# Side-chain swaps in a minibinder against a DUF1573 domain

The target was a DUF1573 domain-containing protein from a Bacteroidota bacterium.

Target sequence: MRSVLWWGGLALAWAQGVLQVAPVEHPFGRVRQGTLVKATFTLRNSGTEAVQIQDIKPSCNCSVLSWERRTLLPGDSLKVEATFNTAGKVGRQRKSFAVLSTAQNSPLLFYLVGEVEASTPYGDE

Starting binder: QKYNWESFIRRLLDREGPDGVVEHMQMFPESERRDIVRTIREVVRRKGSERYERLLELAEREFGFSQ

Predicted complex (target, then binder):
Amino acid sequence: MRSVLWWGGLALAWAQGVLQVAPVEHPFGRVRQGTLVKATFTLRNSGTEAVQIQDIKPSCNCSVLSWERRTLLPGDSLKVEATFNTAGKVGRQRKSFAVLSTAQNSPLLFYLVGEVEASTPYGDE
Amino acid sequence: QKYNWESFIRRLLDREGPDGVVEHMQMFPESERRDIVRTIREVVRRKGSERYERLLELAEREFGFSQ
Repeated sequence: MRSVLWWGGLALAWAQGVLQVAPVEHPFGRVRQGTLVKATFTLRNSGTEAVQIQDIKPSCNCSVLSWERRTLLPGDSLKVEATFNTAGKVGRQRKSFAVLSTAQNSPLLFYLVGEVEASTPYGDE
Repeated sequence: QKYNWESFIRRLLDREGPDGVVEHMQMFPESERRDIVRTIREVVRRKGSERYERLLELAEREFGFSQ
């Protein structure tokens, strides 16, 4: 008769949702002022429990996010499209977004990073 | 609490410093900002870290002190 009792064998009592985002930072390079910068990020539930995405908030009113509202089971992925309006912006830009969810590591941040060049009054046509 | 604010604040503080934390706090409604300030206060009481004391000073100045 064998004993199967182990002390630290399994932390199975700790079911938790964990989100990962890829990429954490999306470089958009250099764009002219007025360009709409679009980027796709992938959220993945790398945990052992379902995760609900409650909201994804931009750091400023200059950005919009689009994603499918559904529960992420363990191993599921979800694409998030971010759009950054560069109108009225010049120079280095670093825009952050917060994923609010039931995951243990909520809130989770991801970023758009790049440079916005000023438009000239006569050169844009 | 709805989120693990201590972990979030620590990660953000390490990455962007106290000014960065205060900037990102604007993304959240007042009730959550209140939870964040309470969390910062608790860490200051527990650890006495200069960075967290600076963060608390900036956050209270920017958002006021709420009960």

Every structure and outcome here was computed, with no affinity measurement behind it.

## 1. Y3->D

The first swap, Y3->D, replaced a binder loop tyrosine that hydrogen-bonded to target Q54 and lay against L100, S106 and P107. The variant ranked far lower than the starting design, which remained the current lead. No reliable binding pose emerged, perhaps because a short, charged aspartate could not cover the largely nonpolar patch beneath the ring.

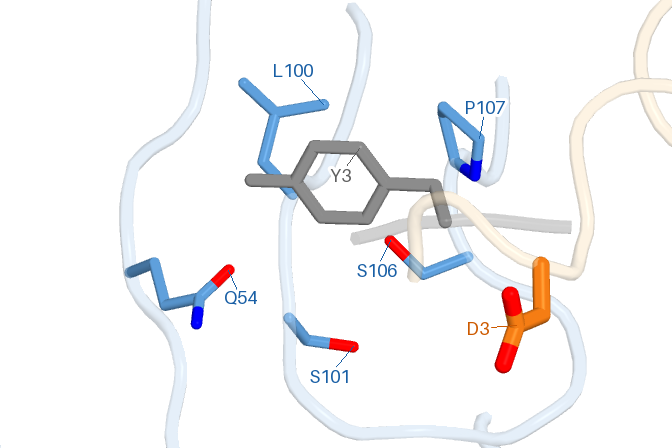
Y3->D overlaid on the earlier pose, with the old side chain gray, the new one orange and target Q54, L100, S106 and P107 blue. Here and below, any dashes link polar atoms that lie close in one sampled model; the text counts only contacts that most of the models share.

## 2. Y3->F and M27->E

Y3->F removed the hydroxyl from the same tyrosine, while M27->E changed a helix 2 methionine resting on target K57, S59, F97 and A98. The predicted effect was strongly negative, and the binder's placement became uncertain. Either losing the bond to target Q54 or pushing a charge toward F97 and A98 could have been responsible.

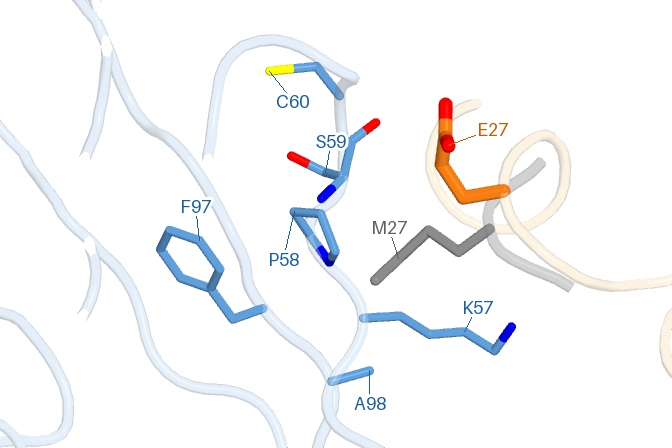
M27->E overlaid on the earlier pose beside target K57, S59, F97 and A98.

## 3. E16->L and M27->I

Binder E16, in helix 1, formed a salt bridge with target R94 and a hydrogen bond with Y111. E16->L was paired with M27->I, at the position covering target F97 and A98. Together they were predicted to be highly deleterious, leaving no dependable pose. Leucine could make neither polar contact, and branched isoleucine may have fitted less well than flexible methionine.

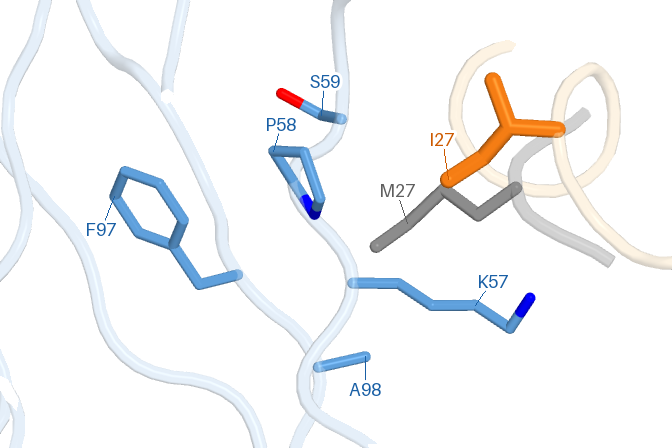
M27->I superimposed on the earlier pose near target K57, S59, F97 and A98.

## 4. F8->Y and E16->D

F8->Y added a hydroxyl to a helix 1 ring seated on target P107 and L109, and E16->D shortened the acid paired with target R94. This variant ranked far below the current lead and had no well-defined binding mode. A buried hydroxyl or an overstretched salt bridge might explain the drop.

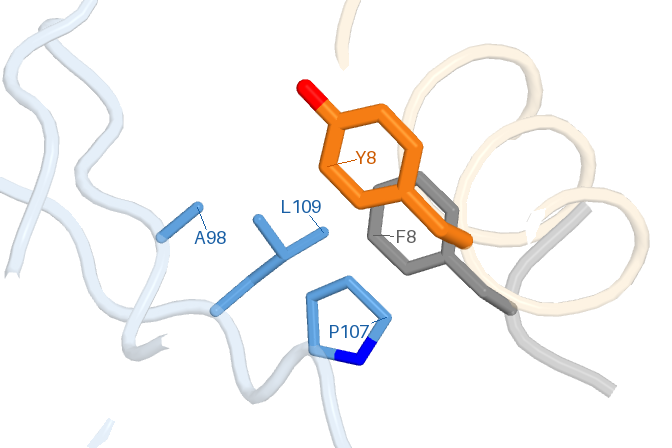
F8->Y beside target A98, P107 and L109.

## 5. W5->Y and F8->Y

W5->Y and F8->Y changed two helix 1 aromatics that both touched target P107. The pair had a large negative predicted effect, and the binder could not be placed reliably. More polar rings may have enclosed the proline less well, although neither swap was tested alone.

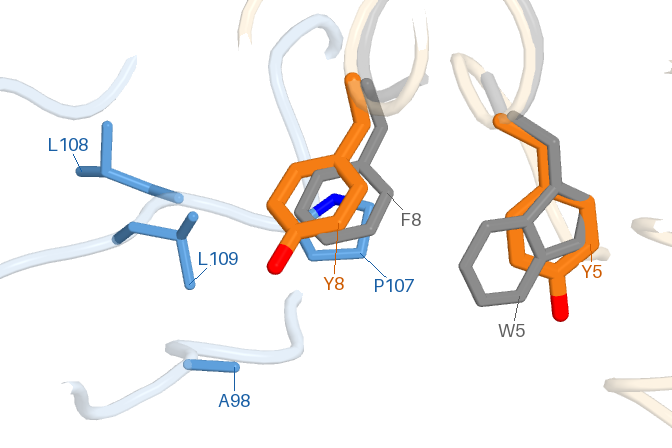
W5->Y and F8->Y overlaid on the earlier pose around target P107, L108 and L109.

## 6. Y3->D and V43->I

Y3->D again removed the ring from target L100, S106 and P107, now alongside V43->I at a helix 3 site with no lasting target contact. The combination was predicted to be about neutral and was not carried forward.

Neither new residue held a contact with the target. Binder R15 and H24 gained hydrogen bonds to target Y111, and binder M27 met target S96, while the binder-to-target links N4–S106, R15–E25 and E16–Y111 disappeared. Since Y3->D alone had fared so poorly, V43->I apparently offset it, though the contacts did not show how.

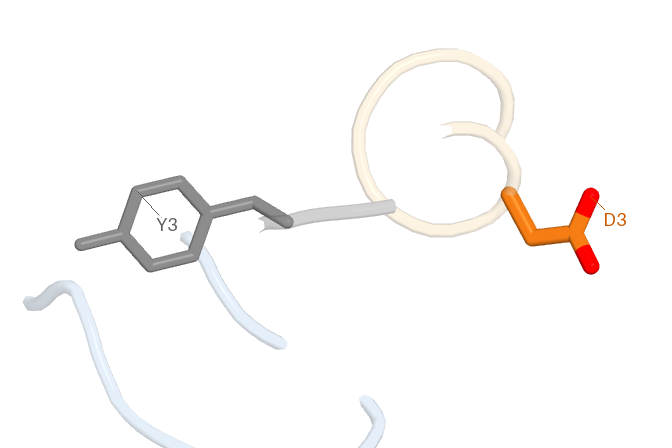
Y3->D, with the old binder superimposed on the new pose.

## 7. E16->Q and M27->N

E16->Q neutralized the partner of target R94, and M27->N put a short amide where methionine had covered target F97 and A98. The design ranked much lower, without a trustworthy pose. Loss of the methionine's nonpolar packing was a plausible cause, but could not be separated from the change at position 16.

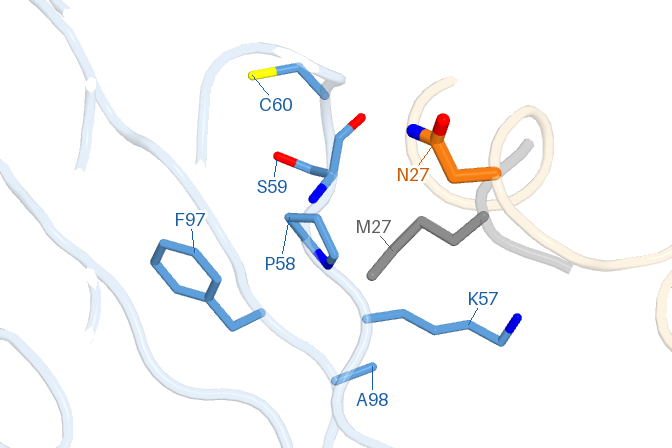
M27->N overlaid on the earlier pose by target K57, S59, F97 and A98.

## 8. F28->V

F28->V shrank a binder loop residue that leaned on target P107. On its own, it was predicted to be strongly deleterious. No convincing complex was modelled, suggesting that valine lacked the reach and surface of the phenyl ring.

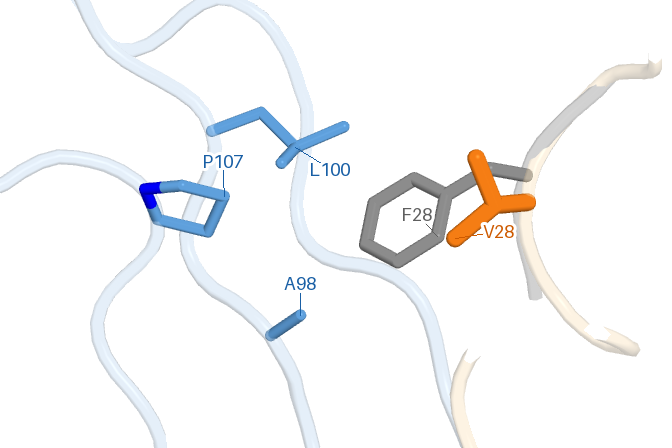
F28->V superimposed on the earlier pose near target A98, L100 and P107.

## 9. F8->K

With F8->K, a flexible cation replaced the ring on target P107 and L109. The ranking fell sharply, and the pose became uncertain. These nonpolar target residues probably offered nothing to repay the cost of stripping water from a lysine.

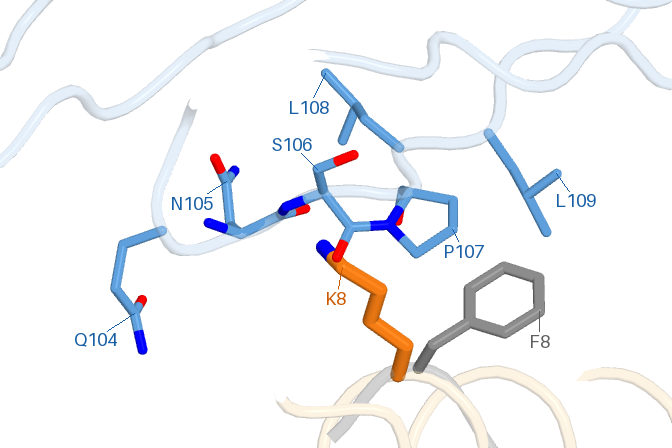
F8->K overlaid on the earlier pose along target Q104 to L109.

## 10. F8->I and R11->W

F8->I put an aliphatic side chain opposite target P107 and L109, while R11->W replaced a helix 1 arginine hydrogen-bonded to the P107 backbone. The predicted effect was strongly negative, with no reliable pose to inspect. Isoleucine may have been a poor substitute for a flat ring, or tryptophan too bulky.

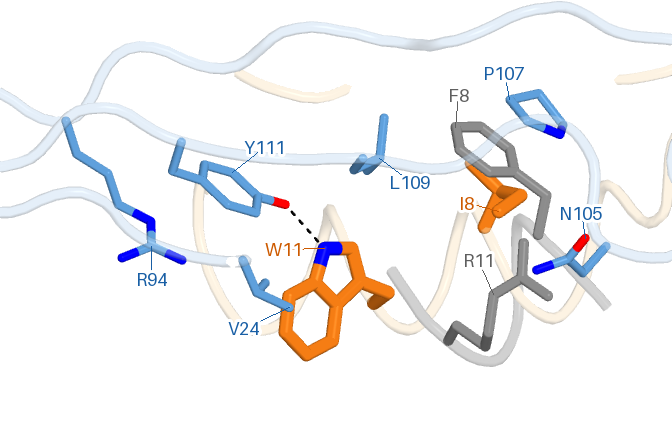
F8->I and R11->W with target R94, P107, L109 and Y111.

## 11. R11->E and E32->Q

R11->E reversed the charge of the residue bonded to the target's P107 backbone, and E32->Q neutralized a helix 3 residue with no persistent target contact. The variant ranked higher and became the current lead, carrying both swaps forward.

Binder E11 only grazed target L109 and Y111, and Q32 stayed off the interface. Binder F28 shifted from target P107 to K57, and the binder-to-target contacts E16–Y111 and H24–L109 were lost. Less positive charge on helix 1 may have eased its approach to target R94, but neither swap could be credited alone.

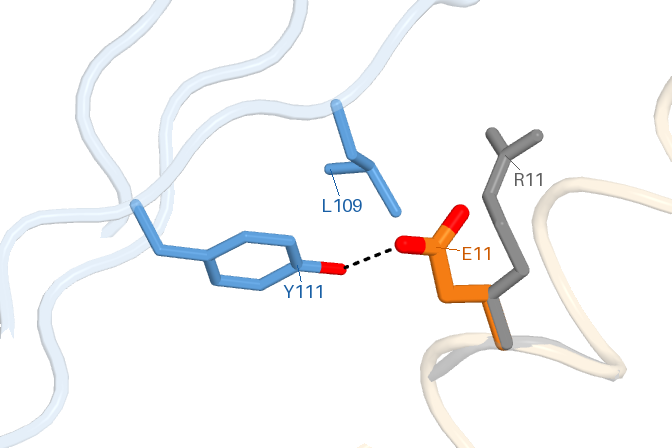
R11->E near target L109 and Y111, with the old binder overlaid on the new pose.

## 12. R15->K

R15->K altered a helix 1 arginine that formed a salt bridge with target E25, rested on Y111 and sat near the like-charged R94. The swap was predicted to be beneficial and joined the current lead. Lysine kept the same contacts, so they did not explain the gain. Its smaller charged group may have been easier to accommodate beside target R94.

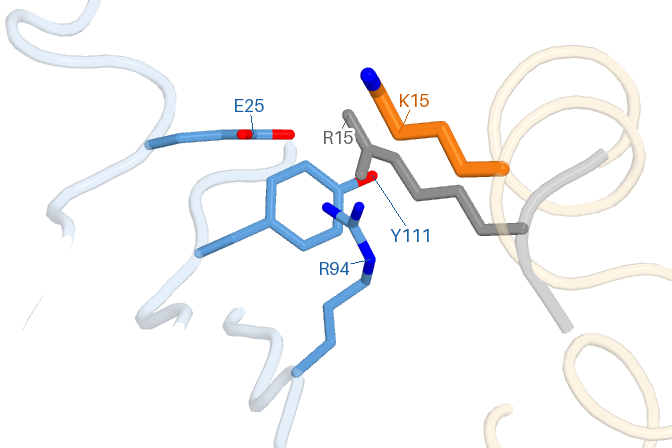
R15->K among target E25, R94 and Y111.

## 13. Y3->I

Y3->I substituted a branched hydrocarbon for the tyrosine that bonded to target Q54 and covered L100, S106 and P107. It ranked far below the current lead, and no dependable pose was found. Nonpolar character alone seemed unable to replace the tyrosine's shape and hydrogen bond.

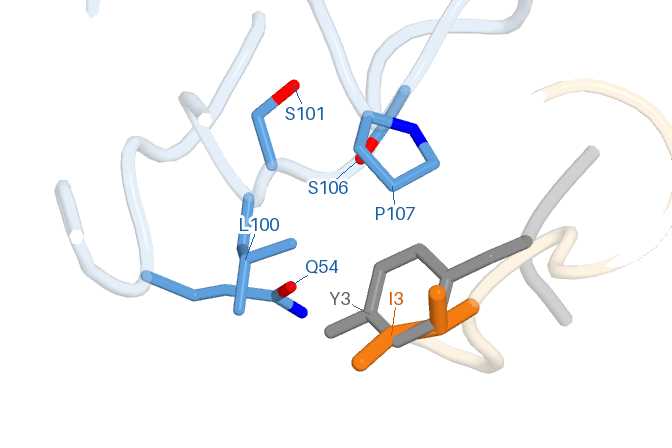
Y3->I beside target Q54, L100, S106 and P107.

## 14. E11->V

In the current lead, binder E11 lay against target L109 and hydrogen-bonded to Y111. The predicted effect of E11->V was negative. Valine made no lasting contact with the target, probably because it was too short, and its side chain could not accept a hydrogen bond.

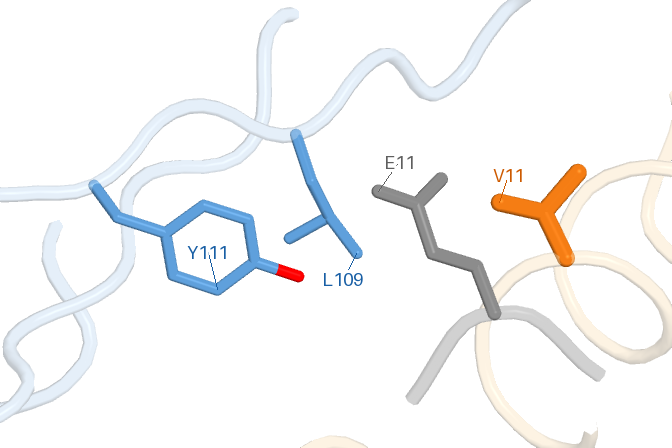
E11->V opposite target L109 and Y111.

## 15. E16->H

E16->H exchanged the acid bridging to target R94 for an imidazole ring. This design ranked lower. Histidine touched R94 without a salt bridge, binder K15 moved away from R94, and binder M27 lost contact with target P58. Simple packing apparently did not make up for a polar bond to the arginine.

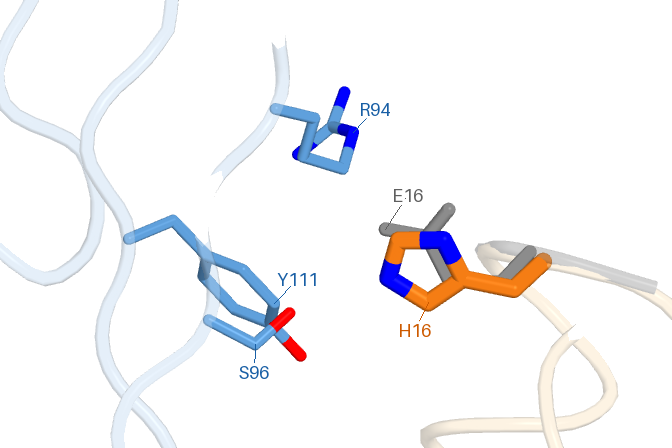
E16->H near target R94, S96 and Y111.

## 16. L12->M and K15->L

L12->M changed a helix 1 residue resting on target L109, and K15->L removed the charge paired with target E25. The two swaps were predicted to be highly deleterious. Binder M12 still touched target L109 and binder L15 still touched target Y111, but the salt bridge was gone. That loss was the likelier cause, although a cost from methionine could not be excluded.

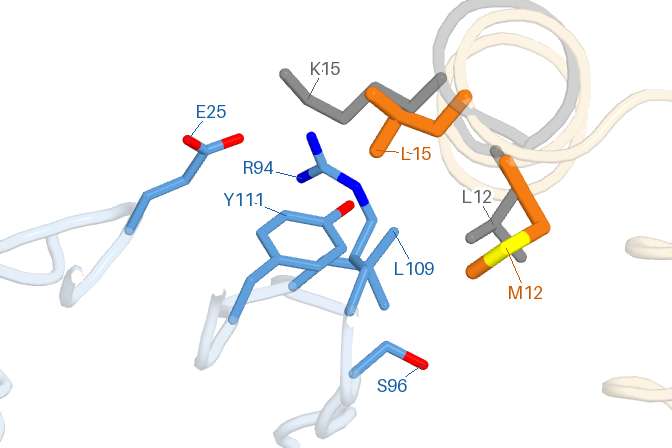
L12->M and K15->L with target E25, R94, L109 and Y111.

## 17. Y3->R

Y3->R placed a long cation where tyrosine had engaged target Q54, L100, S106 and P107. The variant ranked much lower. Arginine merely brushed S106, so the penalty probably came from giving up the packing and the bond to Q54.

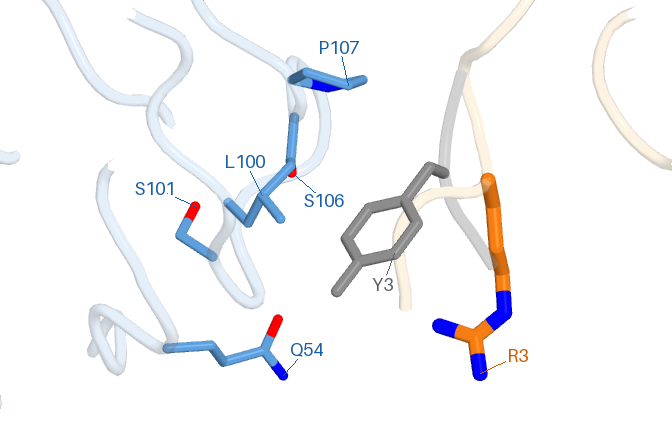
Y3->R beside target Q54, L100, S106 and P107.

## 18. E16->N

E16->N replaced the salt-bridge partner of target R94 with a shorter, neutral amide. The predicted effect was strongly positive, and this variant became the current lead.

Asparagine nestled against target R94 and hydrogen-bonded to both its side chain and its backbone. In helix 2, binder E23 gained packing against target S59 and a salt bridge with K95, and binder H24 bonded to the backbone of target K57, which binder M27 no longer touched. An amide can both donate and accept hydrogen bonds, and its close fit here may have let helix 2 settle more fully onto the target.

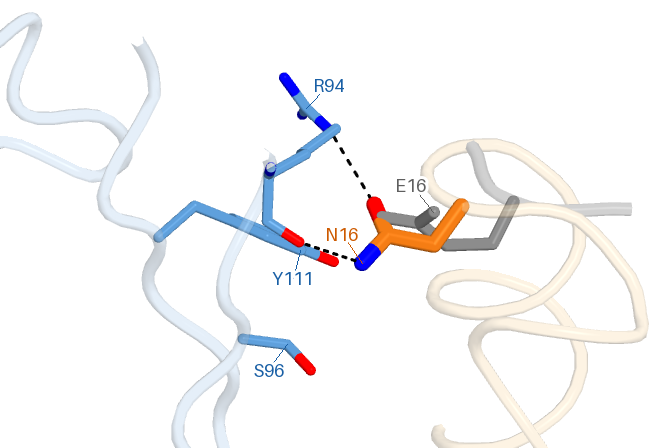
E16->N near target R94, S96 and Y111.

## 19. F8->W

F8->W enlarged the ring seated on target P107 and L109. It was predicted to be strongly deleterious. Tryptophan retained both contacts, but binder N16 lost its packing and backbone bond with target R94, and binder E23 left target S59. The extra bulk probably shifted the binder enough to loosen these distant contacts.

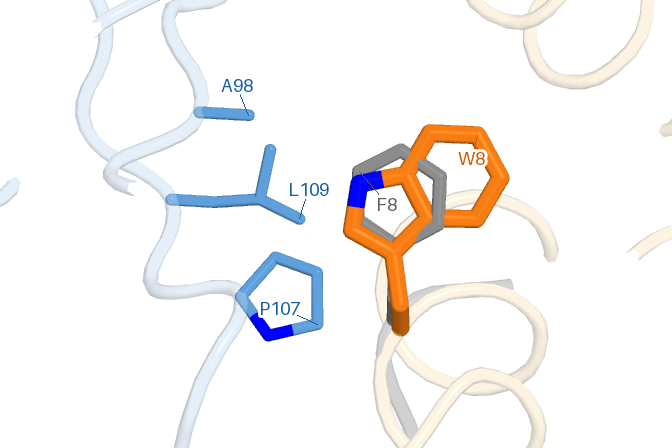
F8->W against target A98, P107 and L109.

## The final design and the target's preferences

The best design carried R11->E, R15->K, E16->N and E32->Q. It ranked far higher than the start, and its interface was predicted with confidence.

Final binder: QKYNWESFIRELLDKNGPDGVVEHMQMFPESQRRDIVRTIREVVRRKGSERYERLLELAEREFGFSQ

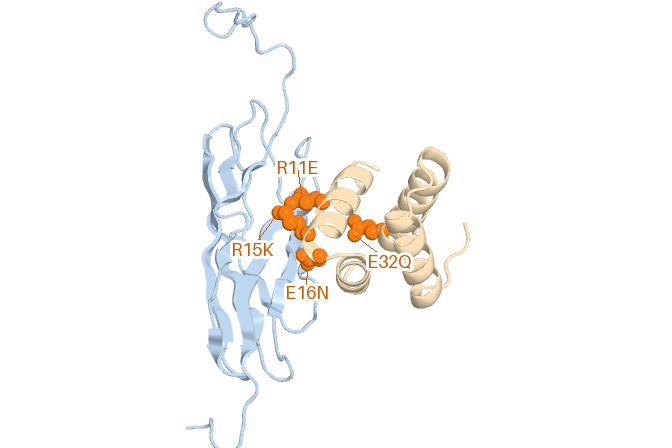
The final complex, with the target pale blue, the binder pale orange and side chains that differ from the start as orange spheres.

Around target L100, P107 and L109, the predictions favored keeping binder Y3, W5, F8 and F28, with L12 alongside. Shape appeared to matter as much as nonpolar character, since tryptophan at 8, valine at 28 and isoleucine at 3 each ranked far lower. Charges at 3 or 8 were also disfavored, apart from the unexplained tolerance of D3 together with I43.

Around target E25, R94 and Y111, they favored polar binder residues: glutamate over valine at 11, lysine at 15 to pair with E25, and asparagine at 16 to hydrogen-bond with R94. The neutral amide there outranked a salt bridge.

In helix 2, the favored model paired binder E23 with target K95, hydrogen-bonded binder H24 to target K57, P58 and S96, and laid binder M27 over target P58 to N61. The case for these side chains was less direct, because E23 and H24 were never varied, and M27 was replaced only in double swaps, all of which ranked far lower.